User: What chemical problem does the site on this NYN domain-containing protein from Hyphomicrobiales pose for a binder?

Reply: It mixes oily and charged surface. A strand and nearby loops expose phenylalanines and prolines, bordered by arginines and other polar residues. A binder has to cover the nonpolar part while accommodating the charges around it. The structures and binding changes discussed here all come from a computational model, not from measurement.

User: The starting design is a 67-residue helical minibinder.

Target: MSEMQEETEPLRAAVYIDGFNLYHPVREMGEPFLKWCNLWRLSELLCAPQALSLRRVVFCTAMPLHKPDSLARHRLFNNAQVASGVDVIEGHYIYNDEIGRYSEKQSDINVALSLIIDGTDDLYDWAYLVSADSDQAATARVFKERFPQKKLAVVAPPNRKPPDKTMPYADLHFSISRDQIERTLLPNFVPTKDGRFVRRPAEYDPPNWWLPPDQRPKRKR

Starting binder: MTRKQFDELAKLLDKFSTFLKKYGGFDDDELEKFFKFHFKNAKSPEEFEKFLKKLEKKLEKKLKKKK

Predicted structure:
Amino acid sequence: MSEMQEETEPLRAAVYIDGFNLYHPVREMGEPFLKWCNLWRLSELLCAPQALSLRRVVFCTAMPLHKPDSLARHRLFNNAQVASGVDVIEGHYIYNDEIGRYSEKQSDINVALSLIIDGTDDLYDWAYLVSADSDQAATARVFKERFPQKKLAVVAPPNRKPPDKTMPYADLHFSISRDQIERTLLPNFVPTKDGRFVRRPAEYDPPNWWLPPDQRPKRKR
Amino acid sequence: MTRKQFDELAKLLDKFSTFLKKYGGFDDDELEKFFKFHFKNAKSPEEFEKFLKKLEKKLEKKLKKKK
């Protein structure tokens, strides 16, 4: 038998993003260009301190079928994420007769289902739950009961803290920083498989003074 | 297209977009037409990437000579 040592494979990670929960804190930062984020690259940065092999990124969102302009932007964003390797799961806004308006459904349920199903299928060693929704404490509790040998990271959107109710079940917790998003933006033109491009919506253009971090001289301020 | 190919092509497109806007006076509509035309004419994403790299080198050479 050979005496050579084999390098061990890094542990596996998967990242599960509640798109509705992430969207509002990013919008509240007041810098619209930060919405045009490469979620696969962001997830790589989130996993990097644990030196994990990223196996899947799931982005759970809702499509506003009743708002044509918003729908078009959501389609562009989702197409860019699919091109980047992200699995996008769409829920729908459903008309609620009791309140007479459309309400978002299913993004939080799709996050929980995807995370638990993938754990049952042994896709990962670490799951990263990206949400500040305290109702995800139930998901985190089920995770620990079902997968005692797997690890859970609870990750809050920018300017939010991981919910106190999830803390008993989190092996790691932190918040996404502005710098992490700024370093992982999608380009103006995102290539897709069909020899086509997703063009960044003009609403997400960076300011004229902004340069990608890897193209900057030393920054003053 | 593999993830690695996507990443390399996306980086190159971003650099070239910045260059053409700054030094070529392109707006976004002109950039889109330029990329669509040359991507369609390339036989593969690899050939399109090679084309952009060659063009980038030529333009950088020209800029060095002028300034």
């Amino acid at each position: 038998m050979s005496e050579m040592q084999e390098e061990t494979e890094p542990l596996r990670a998967a990242v599960y993003i509640d798109g509705f929960n992430l969207y509002h804190p990013v919008r509240e930062m007041g810098e619209p260009f930060l919405k045009w984020c490469n979620l696969w690259r962001l997830s790589e940065l989130l996993c990097a301190p644990q030196a994990l092999s990223l196996r899947r990124v799931v982005f759970c969102t809702a499509m506003p079928l009743h708002k044509p302009d918003s729908l078009a932007r959501h389609r562009l964003f989702n197409n860019a994420q699919v091109a980047s390797g992200v699995d996008v799961i769409e829920g729908h806004y459903i008309y609620n007769d009791e309140i007479g308006r459309y309400s978002e459904k299913q993004s939080d349920i799709n996050v929980a289902l995807s995370l638990i199903i993938d754990g049952t299928d042994d896709l990962y060693d670490w799951a990263y739950l990206v949400s500040a929704d305290s109702d995800q404490a139930a998901t985190a509790r089920v995770f620990k009961e079902r997968f005692p040998q797997k690890k859970l990271a609870v990750v809050a959107p920018p300017n939010r803290k991981p919910p106190d109710k999830t803390m008993p079940y989190a092996d790691l917790h932190f918040s996404i920083s502005r710098d992490q998003i700024e370093r992982t933006l999608l380009p103006n033109f995102v290539p897709t498989k069909d020899g086509r491009f997703v063009r960044r919506p003009a609403e997400y253009d960076p300011p004229n003074w902004w340069l990608p971090p890897d193209q900057r001289p030393k920054r003053k301020r | 297209m593999t993830r690695k190919q996507f990443d390399e092509l996306a980086k190159l497109l971003d650099k070239f977009s910045t260059f053409l806007k700054k030094y070529g006076g392109f707006d976004d509509d002109e950039l889109e037409k330029f990329f669509k035309f040359h991507f369609k004419n390339a036989k593969s994403p690899e050939e399109f990437e090679k084309f952009l790299k060659k063009l980038e080198k030529k333009l950088e050479k020209k800029l060095k000579k002028k300034k």

The best design so far serves as the parent sequence for each variant. Binder F26 sits in a loop and has no steady contact with the target. After F26G, does the binder attach better than before?

Reply: Yes, it is predicted to attach better, so F26G joins the parent sequence. G26 makes no steady contact either, so the contacts don't explain the gain. Glycine may ease the turn between the first two helices.

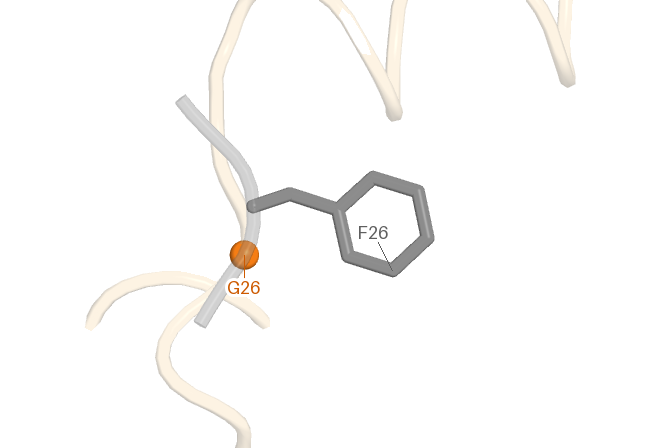
The F26G site, with no target residue near enough to draw; close-ups show old side chains in gray, new ones in orange and target residues in blue. Dashes in these pictures mark polar contacts in a single prediction; the text counts only contacts that most of the models share.

User: Binder S17, in helix 1, only grazes target F189. Does S17H do anything to binding?

Reply: Yes, it strengthens predicted binding and is kept. H17 hydrogen-bonds to target N188 and rests against both N188 and F189. Histidine reaches farther than serine, and its flat, polar ring probably suits a spot where an amide lies beside an aromatic group.

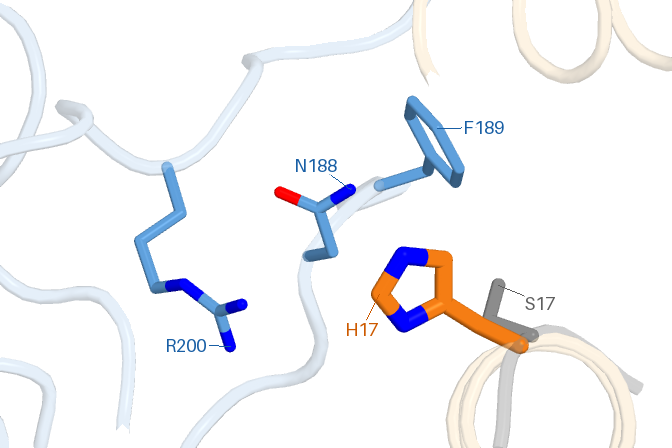
S17H with target N188, F189 and R200.

User: Binder L13, also in helix 1, lies against target P191 and F197. Any binding benefit from L13F?

Reply: None. It is a large predicted liability, and leucine stays. F13 touches target F189 and P191 but not F197, and binder F48 loses its contact with F197 too. The rigid ring may fit poorly in the space leucine fills, disturbing its neighbors.

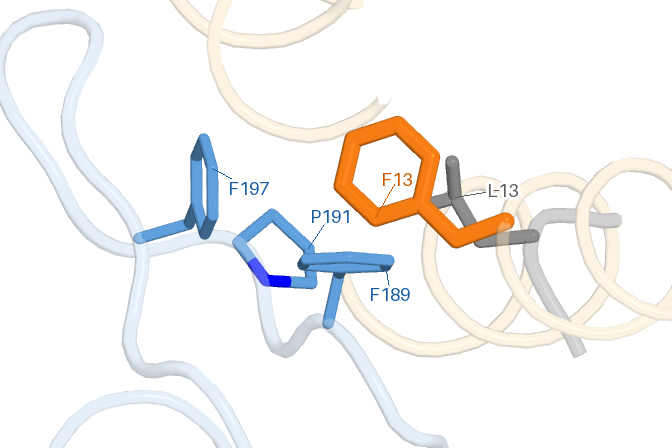
L13F with target F189, P191 and F197.

User: Binder A10, in helix 1, sits against target P187. Give a verdict on A10G: tighter, looser or the same?

Reply: Much looser in the model, so it is dropped. G10 scarcely reaches P187, and binder H17 no longer packs against target N188. New hydrogen bonds from binder R3 and D14 to the target backbone don't compensate. Losing the methyl group probably leaves a gap, and glycine also tends to destabilize helices.

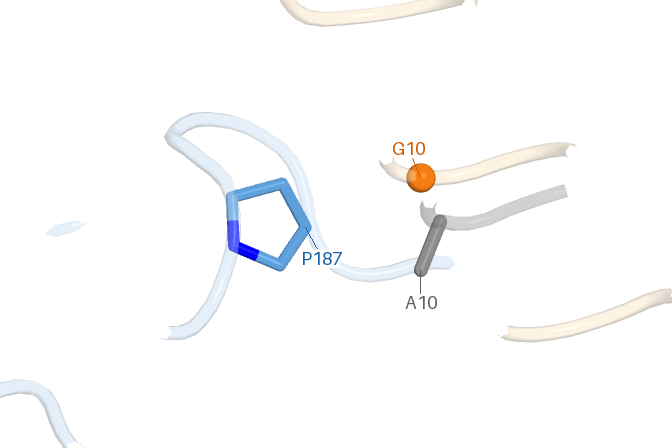
A10G with target P187.

User: Binder E32, in helix 2, leans on target F189 and forms a salt bridge with R199. Explain what E32F does to binding.

Reply: It severely impairs predicted binding and is not kept. The model cannot place this variant on the target with confidence, so there are no new contacts to trust. A bulky ring may simply not fit here, and it offers no polar group to the neighboring target residues.

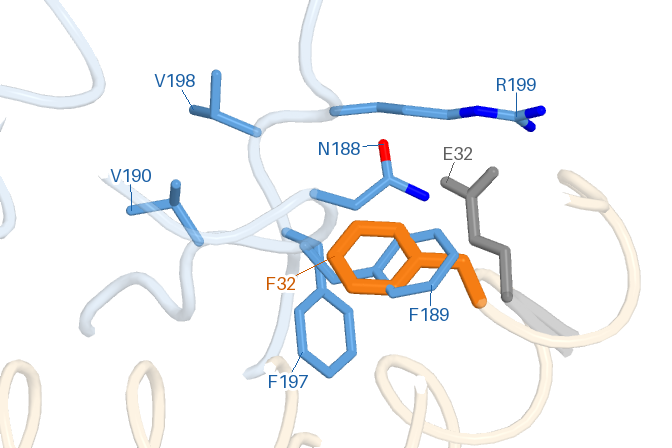
E32F, laid onto the parent's pose, with target N188, F189, F197 and R199 among the residues drawn.

User: In the current parent, binder D28 in helix 2 just brushes target N188, F189 and R199. Would the binder bind better or worse after D28N?

Reply: Far worse, the prediction says, so aspartate stays. N28 lies against R199, and binder L13 picks up target F189, but neither explains the drop. Since the swap keeps the size and removes the charge, attraction toward the arginine may matter even without close contact.

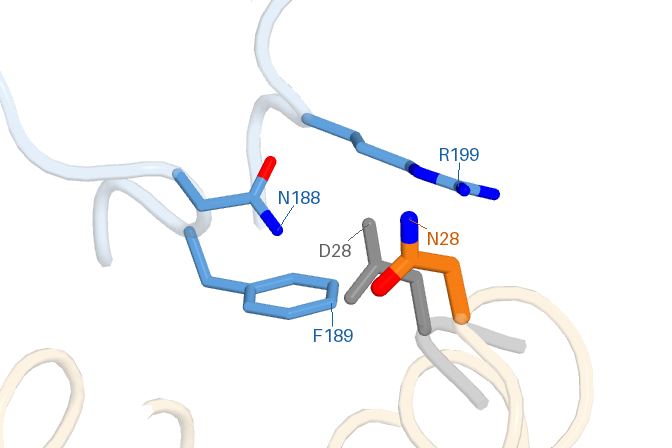
D28N with target N188, F189 and R199.

User: Consider A10L+K21R+E49I. Binder A10 touches target P187, while K21 in helix 1 and E49 in helix 3 have no steady target contact. Does this variant attach better?

Reply: Yes, it is expected to attach better, and all three swaps are carried forward. L10 spreads across target P187, V190 and P191, although binder M1 loses its contacts. R21 comes near target R200, a like charge, and I49 stays off the interface. Leucine filling a nonpolar patch is a plausible reason, consistent with glycine's poor showing there, but no swap is tested alone.

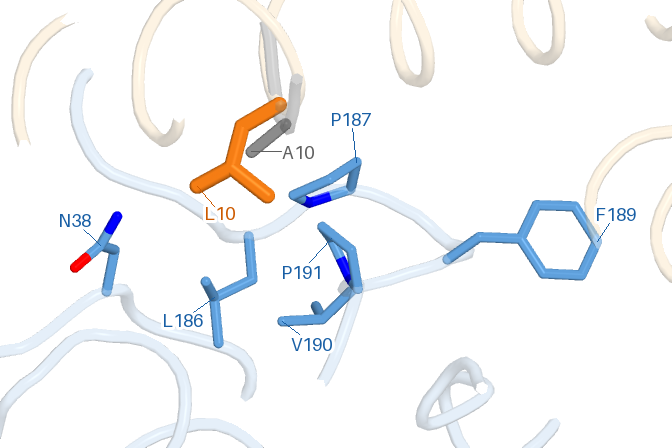
A10L, one of the three swaps, with target P187, V190 and P191 among the residues drawn.

User: Binder D14, in helix 1, rests on target P187, hydrogen-bonds to Q215 and sits near the like charge of D214. Does D14A affect binding at all?

Reply: Not really, it is predicted to be neutral, and the parent is unchanged. A14 hydrogen-bonds to Q215 through its backbone. Relief from charge repulsion may offset the lost packing, or this side chain may contribute little.

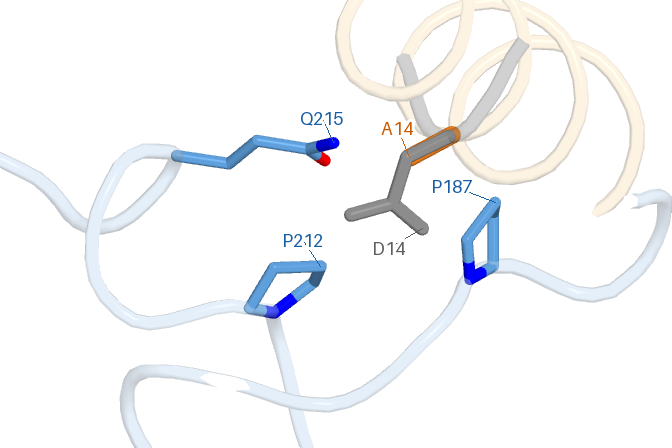
D14A with target P187, P212 and Q215.

User: Binder T18, a turn farther along, touches target Q215 and hydrogen-bonds to it. Any benefit from T18L?

Reply: No predicted benefit and no harm, so threonine stays. L18 gives up Q215 and settles against target P212. A polar contact seems to be traded for a nonpolar one of similar worth.

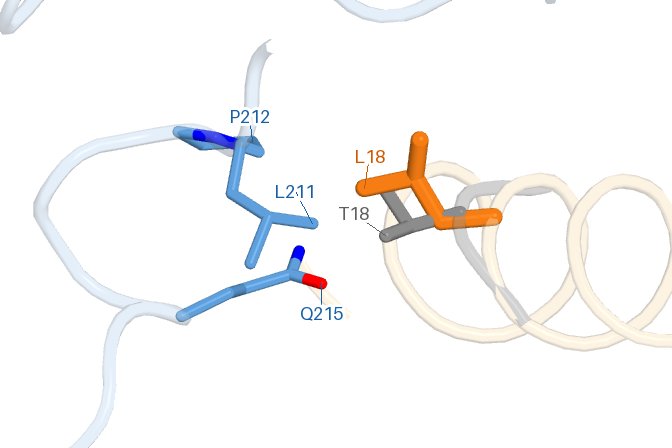
T18L with target L211, P212 and Q215.

User: Binder F35, in helix 2, meets both target F189 and F197. Tighter, looser or the same with F35I?

Reply: Far looser by prediction, and it is discarded. I35 reaches only F197, and binder L13 and F48 both lose touch with that residue. Isoleucine is hydrophobic too, but it is shorter and branched. It probably cannot span the two target rings or support the surrounding cluster as phenylalanine does.

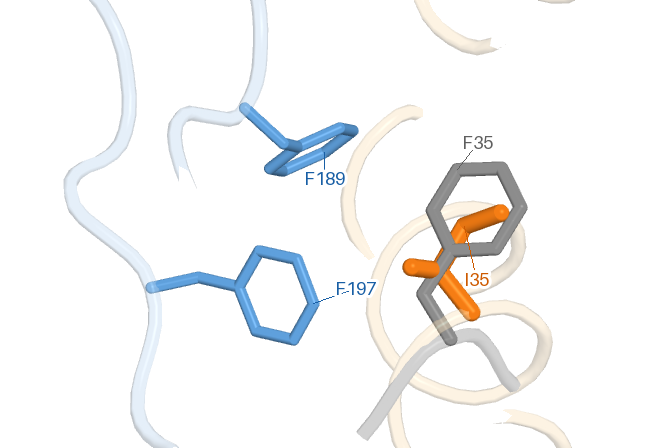
F35I with target F189 and F197.

User: Binder K11, in helix 1, has no steady target contact. E32 touches target F189 and pairs with R199, and F35 lies on F189 and F197. What does K11D+E32N+F35I do?

Reply: It greatly impairs modelled binding, so the parent stands. D11 gains a salt bridge with target R41, and N32 keeps F189 but lacks the bridge to R199. I35 hardly touches F197. F35I is the likely culprit because it is so damaging alone, but this variant cannot show what the other two swaps are worth.

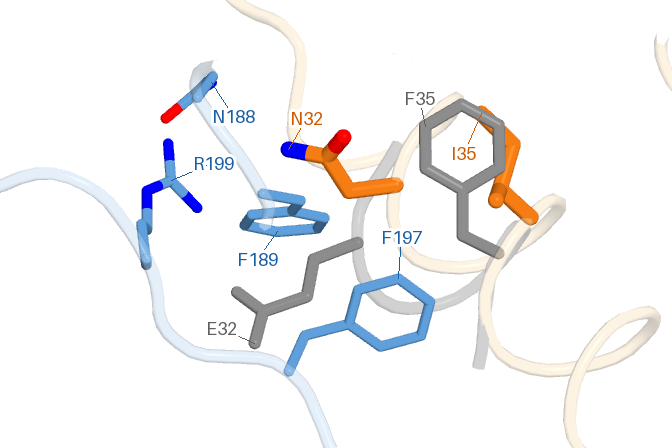
E32N and F35I with target N188, F189, F197 and R199.

User: Binder D28 now hydrogen-bonds to target N188 and touches F189. Better or worse after D28E?

Reply: Neither, predicted binding is similar, and D28 stays. The longer E28 exchanges those contacts for a salt bridge with target R199. Set beside D28N, which had an earlier parent, this suggests that negative charge matters more here than exact length.

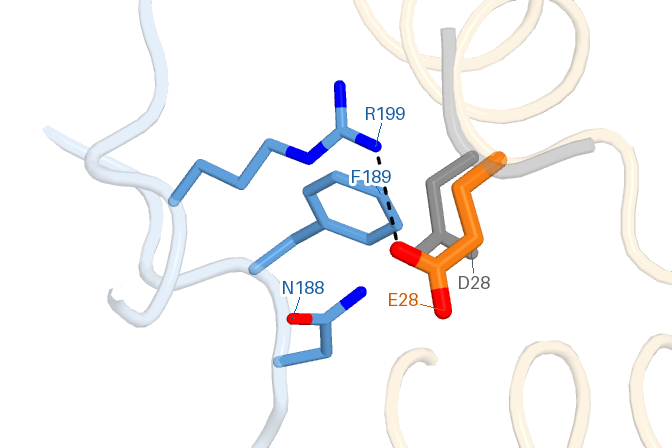
D28E with target N188, F189 and R199.

User: Take F6Y+K15E+F39H. In helix 1, binder F6 contacts target A83, S84 and P191, and K15 touches Q215. In helix 2, F39 covers P191, G195 and F197. Is attachment any better?

Reply: No, the binder is predicted to attach far less well, and none of these swaps is kept. Y6 retains its contacts and adds hydrogen bonds to the backbone of A83 and P191. E15 has no steady contact, and H39 keeps only G195. Lost nonpolar cover at position 39 could be responsible, as could burying a hydroxyl at position 6, but the effects can't be separated.

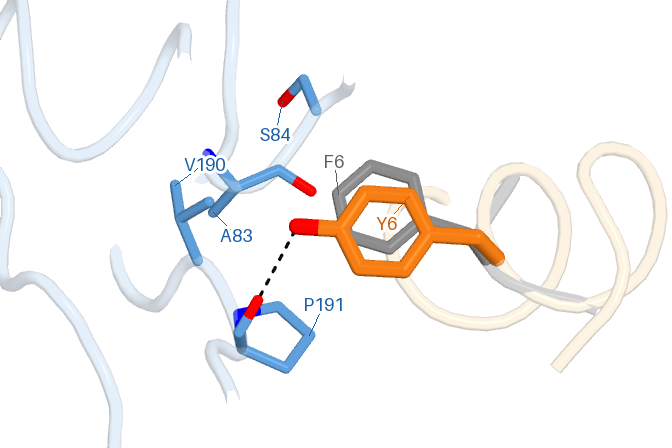
F6Y, one of the three swaps, with target A83, S84, V190 and P191.

User: Binder K11 and K61, the latter in helix 3, make no steady target contact, while E32 has target F189 and its bridge to R199. Does K11D+E32N+K61E change binding?

Reply: Yes, it strengthens computed binding and becomes the parent sequence. D11 forms a salt bridge with target R41. N32 hydrogen-bonds to N188 and lies against F189 and F197, while E61 stays clear of the target. No single swap can claim the gain, but the salt bridge at position 32 appears dispensable in this setting, so E32F may have suffered more from bulk than from lost charge. The result also adds to the case against F35I in the earlier combination.

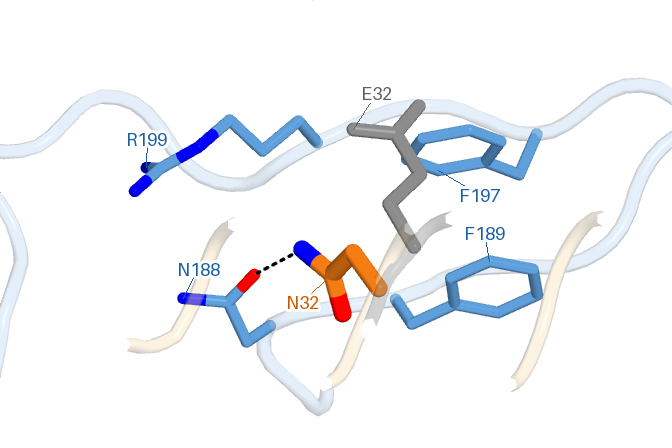
E32N, one of the three swaps, with target N188, F189, F197 and R199.

User: Binder F48, in helix 3, has no steady target contact in this parent. Any benefit from F48V?

Reply: None, it is a major liability in the prediction, and phenylalanine stays. V48 doesn't touch the target either, yet helix 2 contacts shift. Binder N32 loses target F197, K36 loses F189, and F39 trades G195 for F189. F48 probably braces the binder's core, holding those residues in place.

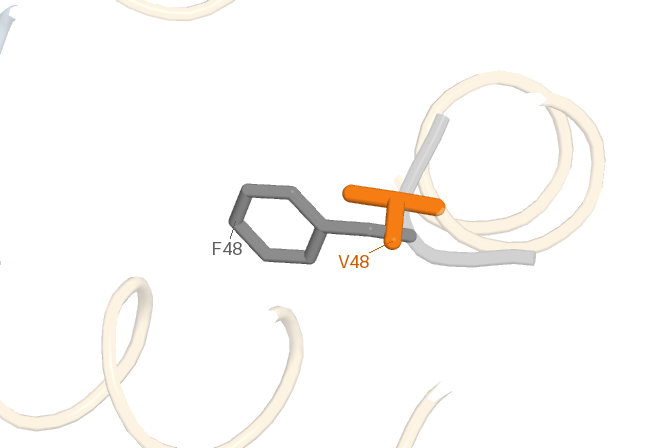
The F48V site, with no target residue near enough to draw.

User: Which design comes out best overall?

Reply: The one carrying A10L+K11D+S17H+K21R+F26G+E32N+E49I+K61E. It is predicted to bind far better than the start, with a confidently modelled interface.

Final binder: MTRKQFDELLDLLDKFHTFLRKYGGGDDDELNKFFKFHFKNAKSPEEFIKFLKKLEKKLEEKLKKKK

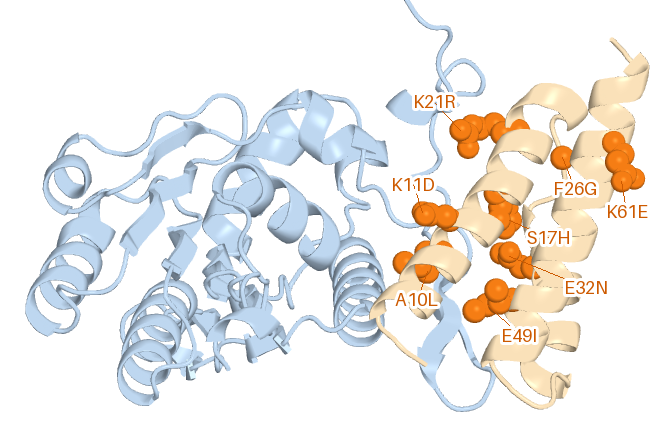
The final complex, with the target in pale blue, the binder in pale orange and side chains that differ from the start as orange spheres.

User: So what does this target want from a binder?

Reply: The predictions favor closely fitted nonpolar cover over target P187, F189, V190, P191 and F197. On the binder, that means leucine at 13 and phenylalanine at 35, apparently supported by F48. Leucine at 10 and phenylalanines at 6 and 39 complete the cover, though the evidence for these comes from combined swaps.

Around that patch, they favor histidine at 17 beside target N188 and an acidic residue at 28 near R199. N32 against N188 and D11 paired with R41 are favored as part of a group. Away from the target, glycine suits loop position 26, while positions 14 and 18 tolerate the swaps tried.

The predictions argue against glycine at 10, phenylalanine at 13 or 32, neutralizing 28, and shrinking the rings at 35 or 48.